The target is a surface-adhesin protein E-like domain-containing protein from Betaproteobacteria.

Target sequence: MPTNAPNVVYAIDFDSLERQGDVVRFRDKLTYRVPDRTDSASGRLIKEKHMRRVMQCDRHMQGLLSGALYSDDGHMIEQVSFNAEQLVMSAIPAGSLAEFELNLVCSQPAKATPSANSAQP

Starting nanobody, numbered sequentially along the chain: EVQLQASGGGLVQAGGSLRLSCAASGSGVRIGNAAWYRQSPGKERELVAKSTNGIKTYADSVKGRFTISNDAAKNTVDLQMNSLKPEDTAVYYCNALLVWRRGGYVLFQNVWGQGTQVTVSS

The predicted pose of the binder on its target:
């Protein structure tokens, strides 16, 4: 059952977008407004999760290139990165938040010619 | 700081129509994906209509009678309800992915509006 106020805010760093053909790489993060989960190893409250992602725009596939957890005081709790052998590509489900991200990042023009549509993200 | 406000409910006779509206507020806020749910007494909340990436889907019980749409000028997601039946009586809730920009970021968050009562008399 949903609460009155959402706890999680998502953000895509559009300055980080790098597109090569069908493949787009970018950073995103999620922020807990009221952190209540702890990292089991450190006992610290998790405030933010930062990710670097890869998506295949035509194939609707995604993978996680790296992730980091940060506490509410800004300290990095944990970091992980995946090389090409460790990278797992998975399908982006229709109707998912990942599909929303795919549509946003894949609609961007080449960096040299920004889109004229300023009313859209 | 971003909010949704649902409105447009009321009492209507069977066969009548109502238009529900769900308005987004907040500086520079737009509506992305959106949905309408309803909840009748003693039942769980059920999906009525959703608009996800431009694809609209409807519960079987409302197909052909209800239409979800975005109104960019008013910054709303609307539910047009036609040919209303007593079994459509429920509290209706909107949910939307609200989207805005800040400092090079595109931010987004799922938000629920408060319910609006629809009562269909026979």
């Amino acid at each position: 059952m949903p609460t009155n106020a959402p706890n999680v805010v998502y953000a895509i760093d559009f300055d980080s977008l790098e597109r090569q053909g069908d493949v787009v790489r970018f950073r995103d993060k999620l922020t807990y407004r009221v952190p209540d989960r702890t990292d089991s190893a450190s006992g610290r409250l998790i405030k933010e999760k930062h990710m670097r992602r890869v998506m295949q725009c035509d194939r609707h596939m995604q993978g996680l290139l790296s992730g980091a957890l940060y506490s509410d005081d800004g300290h990095m709790i944990e970091q992980v990165s995946f090389n090409a052998e460790q990278l797992v590509m998975s399908a982006i489900p229709a109707g998912s938040l990942a599909e929303f991200e795919l549509n946003l990042v894949c609609s961007q023009p080449a960096k040299a010619t920004p889109s004229a549509n300023s009313a859209q993200p | 700081e971003v909010q949704l406000q649902a409105s447009g409910g009321g009492l209507v006779q069977a066969g009548g129509s109502l238009r529900l509206s769900c308005a987004a507020s907040g500086s520079g806020v737009r509506i992305g994906n959106a949905a309408w749910y309803r909840q009748s007494p003693g039942k769980e909340r059920e999906l009525v209509a959703k608009s996800t990436n431009g694809i609209k889907t409807y519960a079987d019980s409302v197909k052909g009678r209800f239409t979800i749409s975005n109104d960019a000028a008013k910054n709303t997601v609307d539910l047009q309800m036609n040919s209303l039946k007593p079994e459509d009586t429920a509290v209706y809730y909107c949910n939307a992915l609200l989207v805005w920009r800040r400092g090079g970021y595109v931010l987004f968050q799922n938000v629920w509006g408060q319910g609006t009562q629809v009562t269909v008399s026979s």

Everything said here about structure and binding comes from computed predictions, not measurements.

## Step 1: Positions 101 and 107

We begin in the binder's CDR3 with Arg101→Met + Leu107→Trp. Arg101 grazes target Phe14, while Leu107 rests on target Val9 and Ala11. The result is a large predicted loss, with no reliable binding arrangement. Tryptophan may be too bulky here, but we cannot separate the two substitutions.

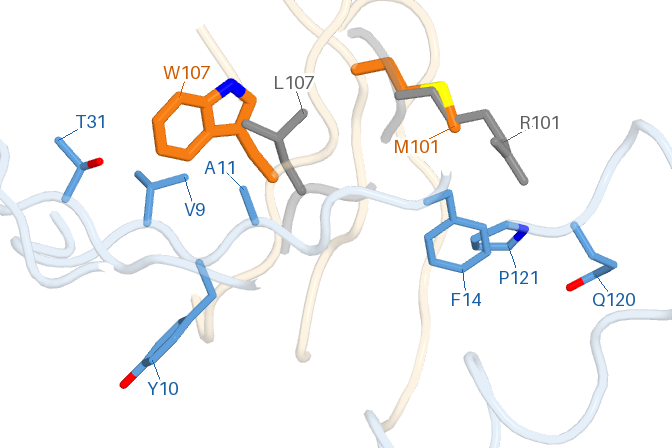
Arg101→Met + Leu107→Trp overlaid on the earlier pose near target Val9, Ala11 and Phe14, with old side chains gray, new ones orange and target residues blue. In every panel, a dashed line is a polar contact in that particular model; the discussion ignores those that don't recur across predictions.

## Step 2: Positions 53 and 105

Next is Asn53→Ser + Tyr105→Ser. Asn53, in CDR2, hydrogen-bonds to target Glu99 and Asn103; Tyr105, in CDR3, covers target Ala11, Asp13 and Lys29. This is a poorer predicted binder. It docks differently, with Ser53 bonding to the backbone of target Ser81 and Ser105 finding no stable partner. The short serines probably cannot maintain the original contacts.

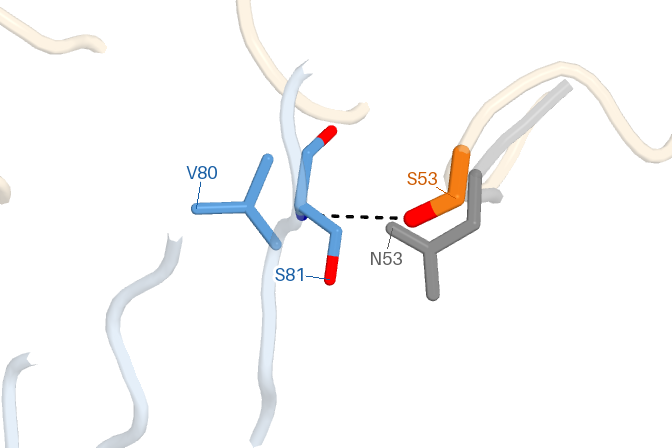
Asn53→Ser near target Val80 and Ser81, with the old binder overlaid on the new pose.

## Step 3: Position 108

Now consider Phe108→Trp in CDR3. The phenylalanine pairs its backbone with target Tyr10 and nestles among target Tyr10, Ile12, Leu97, Phe100 and Glu101. Predicted binding weakens sharply. No convincing complex emerges, which suggests this pocket lacks room for a double ring.

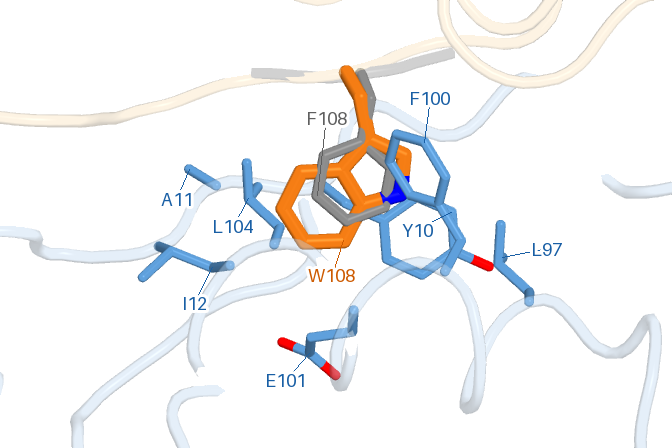
Phe108→Trp among target Tyr10, Ile12, Leu97 and Phe100.

## Step 4: Position 104

Gly104→Val alters a CDR3 residue whose backbone hydrogen-bonds to that of target Phe14. The variant is far inferior by the score. Yet the bond survives, and valine adds contact with target Asp15, so the contacts don't explain the loss. Perhaps a branched, nonpolar side chain fits badly beside the target's aspartates.

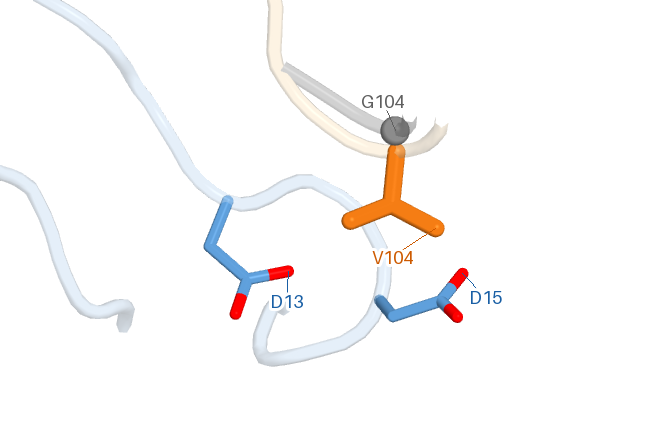
Gly104→Val beside target Asp13 and Asp15.

## Step 5: Position 30

In CDR1 we have Arg30→Pro, replacing a residue with no lasting target contact. We get a predicted loss. Proline makes no steady contact either, although binder Tyr93 now meets target Met1. The cause may be indirect, such as an altered loop shape.

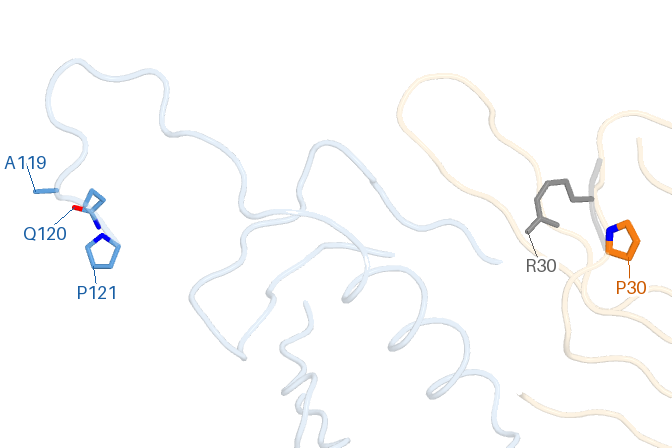
Arg30→Pro with target Ala119, Gln120 and Pro121.

## Step 6: Positions 104 and 105

Gly104→Pro + Tyr105→Pro replaces both the backbone partner of target Phe14 and the ring over target Ala11, Asp13 and Lys29. The pair is predicted to weaken binding greatly, leaving no dependable pose. Proline lacks a backbone NH and restricts the chain, so two together probably disrupt pairing with the target's strand.

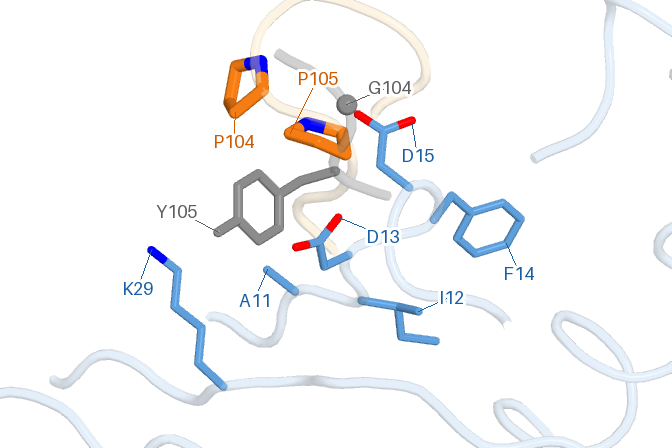
Gly104→Pro + Tyr105→Pro overlaid on the earlier pose, along target Ala11 to Asp15 and Lys29.

## Step 7: Position 108

Phe108→Leu takes us back to the ring lodged between the target's Tyr10 strand and Phe100 helix. This brings a predicted gain and becomes the working design. Leucine keeps the backbone bond and the packing with target Tyr10, Phe100 and Glu101, trading target Ile12 and Leu97 for Leu104. A smaller hydrophobic side chain seems to settle more comfortably here.

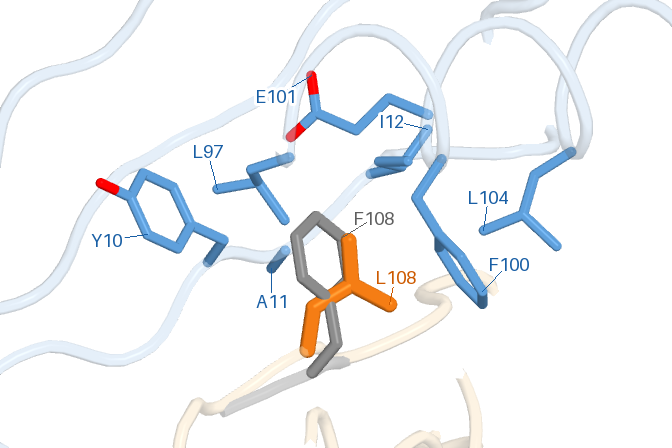
Phe108→Leu among target Tyr10, Phe100, Glu101 and Leu104.

## Step 8: Position 109

Next door is Gln109→Glu, where the glutamine lies against target Pro6 and Val9. The variant is inferior by the score. The binder shifts to another pose, with Glu109 forming a salt bridge to target Arg37. A negative charge may be unwelcome on the original nonpolar patch.

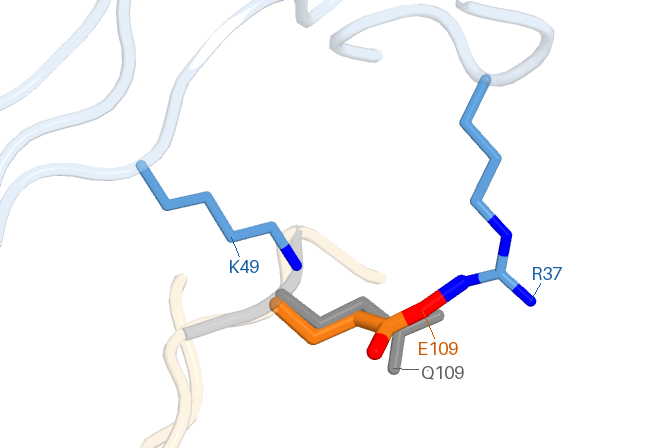
Gln109→Glu near target Arg37 and Lys49, with the old binder overlaid on the new pose.

## Step 9: Position 32

Gly32→Ser adds a side chain where CDR1 only brushes target Phe100. It is predicted to weaken binding. Serine does pack against that ring, and elsewhere binder Arg45 and Tyr93 reach target Pro2, while binder Val106 reaches target Leu104. These additions don't account for the loss; the loop may need glycine's flexibility.

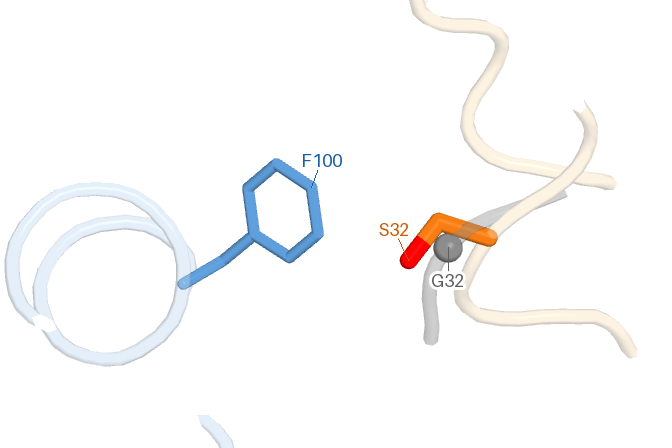
Gly32→Ser beside target Phe100.

## Step 10: Positions 30 and 32

Staying in CDR1, take Arg30→Val + Gly32→Leu. In the working design both residues skim target Phe100, and Arg30 also skims target Leu104. The outcome is a much poorer predicted binder, without a trustworthy pose. Leucine might crowd the spot where serine already fares poorly, though losing the arginine could matter too.

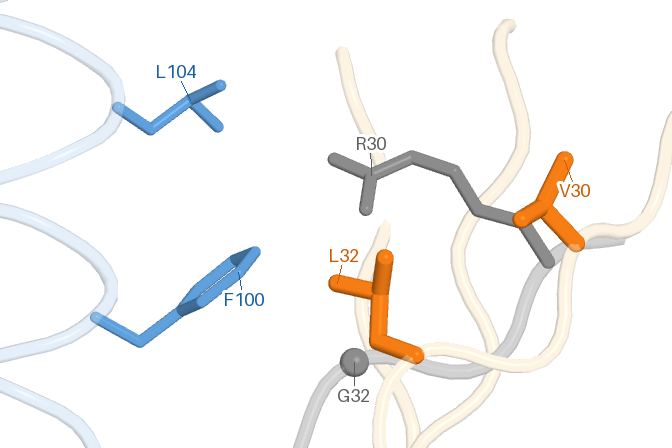
Arg30→Val + Gly32→Leu near target Phe100 and Leu104.

## Step 11: Positions 33 and 107

In Asn33→Asp + Leu107→Phe, the CDR1 asparagine leans on target Phe100, and the leucine on target Val9 and Ala11. Predicted binding is essentially unchanged, so the working design stays. Asp33 still meets Phe100, Phe107 keeps only Ala11, and binder Tyr93 and Trp112 pick up target Pro2. Both substitutions may be tolerated, or their effects may cancel.

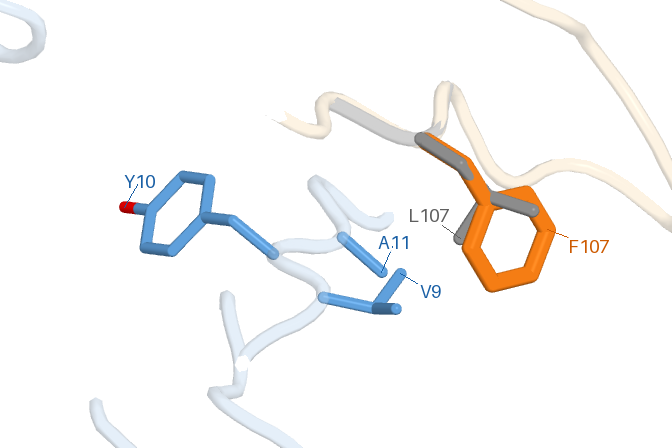
Leu107→Phe over target Val9, Tyr10 and Ala11.

## Step 12: Positions 108 and 110

Now comes Leu108→Ile + Asn110→Asp in CDR3. Leu108 contacts target Tyr10, Phe100, Glu101 and Leu104; Asn110 hardly reaches target Pro6. The pair is superior by the score, and both carry forward.

Ile108 retains the backbone bond to target Tyr10 and packs against target Phe100 and Leu104, while Asp110 meets target Thr3. Binder Trp112 gains target Pro2, as binder Gln109 and Val111 release target Pro6. Isoleucine's preference for strands might help, but neither substitution can take the credit alone.

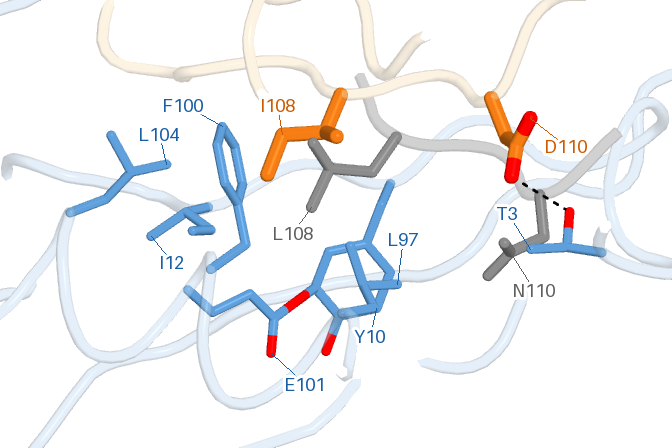
Leu108→Ile + Asn110→Asp with target Thr3, Tyr10, Phe100 and Leu104.

## Step 13: Positions 33 and 108

Asn33→His + Ile108→Met changes two residues that touch target Phe100, with Ile108 also against target Leu104. A large predicted loss follows. Met108 keeps its backbone bond and extends its packing to target Tyr10 and Ile12. However, His33 leaves Phe100 and only grazes target Gly95, and binder Asn53 loses its bond to target Asn103. Either substitution could be disturbing the fit against the helix.

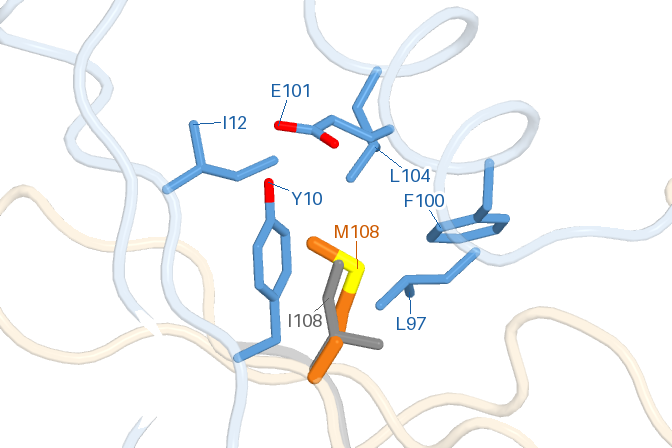
Ile108→Met among target Tyr10, Ile12, Phe100 and Leu104.

## Step 14: Positions 33 and 52

With Asn33→Gln + Thr52→Ala, we alter the contact with target Phe100 and a faint CDR2 contact with target Gly95. This makes a poorer predicted binder. Gln33 stays on Phe100, while Ala52 has no consistent partner. The longer amide or the lost threonine could be responsible.

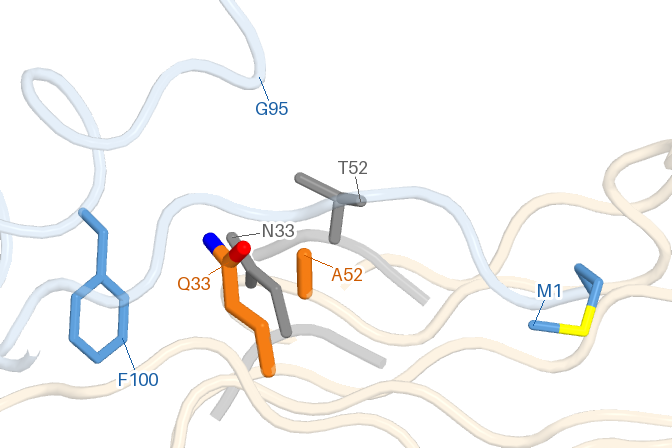
Asn33→Gln + Thr52→Ala near target Gly95 and Phe100.

## Step 15: Positions 33 and 53

Asn33→Ala + Asn53→His replaces one asparagine resting on target Phe100 and another bonded to target Glu99 and Asn103. Together they are predicted to weaken binding. Ala33 still touches Phe100, and His53 packs against and bonds to Asn103, but the Glu99 bond disappears, as does binder Trp112's contact with target Pro2. Asparagine at 53 may be better shaped to hold both partners.

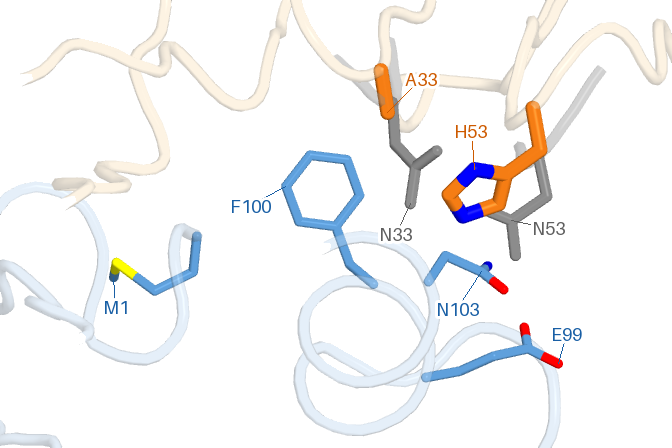
Asn33→Ala + Asn53→His beside target Glu99, Phe100 and Asn103.

## Step 16: Position 104

Gly104→Arg revisits the glycine whose backbone pairs with target Phe14. The result is a better predicted binder, and we keep it. Arginine preserves that bond, lies against target Asp13 and Asp15, and forms a salt bridge with Asp13, although binder Tyr105 loses contact with target Ile12. Unlike valine, it offers a long, flexible, positive side chain, which probably suits this acidic patch.

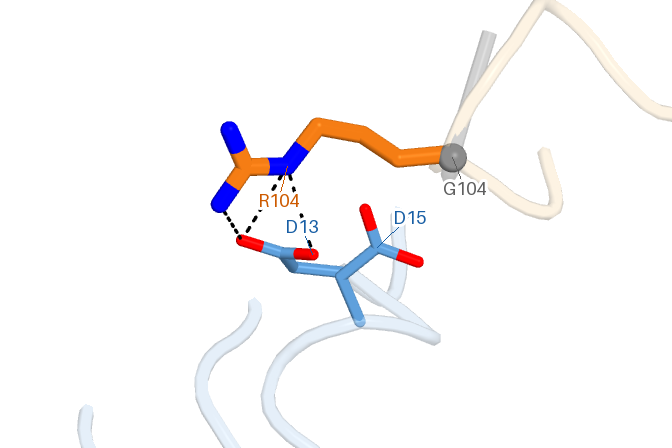
Gly104→Arg beside target Asp13 and Asp15.

## What the target wants

The best design overall carries Gly104→Arg + Phe108→Ile + Asn110→Asp. It is far superior to the start by the score, and its interface is confidently predicted.

Final sequence: EVQLQASGGGLVQAGGSLRLSCAASGSGVRIGNAAWYRQSPGKERELVAKSTNGIKTYADSVKGRFTISNDAAKNTVDLQMNSLKPEDTAVYYCNALLVWRRGRYVLIQDVWGQGTQVTVSS

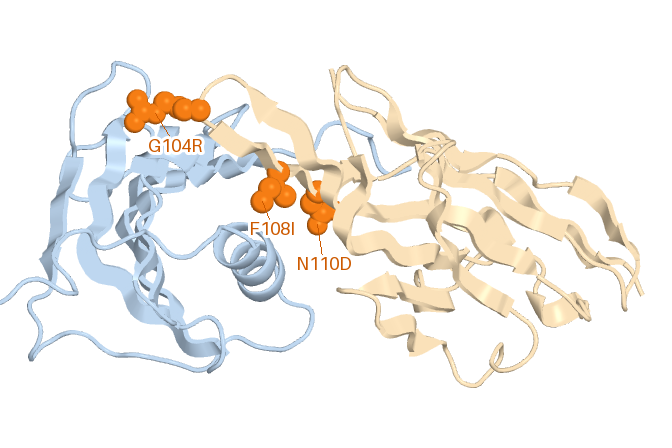
The final complex, with the target pale blue, the binder pale orange and side chains that differ from the start as orange spheres.

The predictions favor a CDR3 that runs along the target's strand, with binder positions 104, 106 and 108 pairing their backbones with target Phe14, Ile12 and Tyr10. They favor a positive side chain at 104, facing target Asp13, and a compact, branched hydrophobic one at 108, against target Phe100 and Leu104. Binder Tyr105 and Leu107 cover the strand around target Ala11.

Against the target's helical face, the favored design keeps binder Asn33, Leu97 and Val99 on Phe100, and binder Asn53 bonded to Glu99 and Asn103. Near the target's N-terminus, it keeps a neutral binder Gln109 on Pro6 and Val9, with framework residues around Pro2.

The predictions disfavor tryptophan at binder position 108, valine at 104, paired prolines at 104 and 105, glutamate at 109, and the replacements tried for Arg30 and Gly32. Extra contacts alone do not ensure a predicted gain; what the predictions appear to reward is a side chain whose size and charge match its surroundings.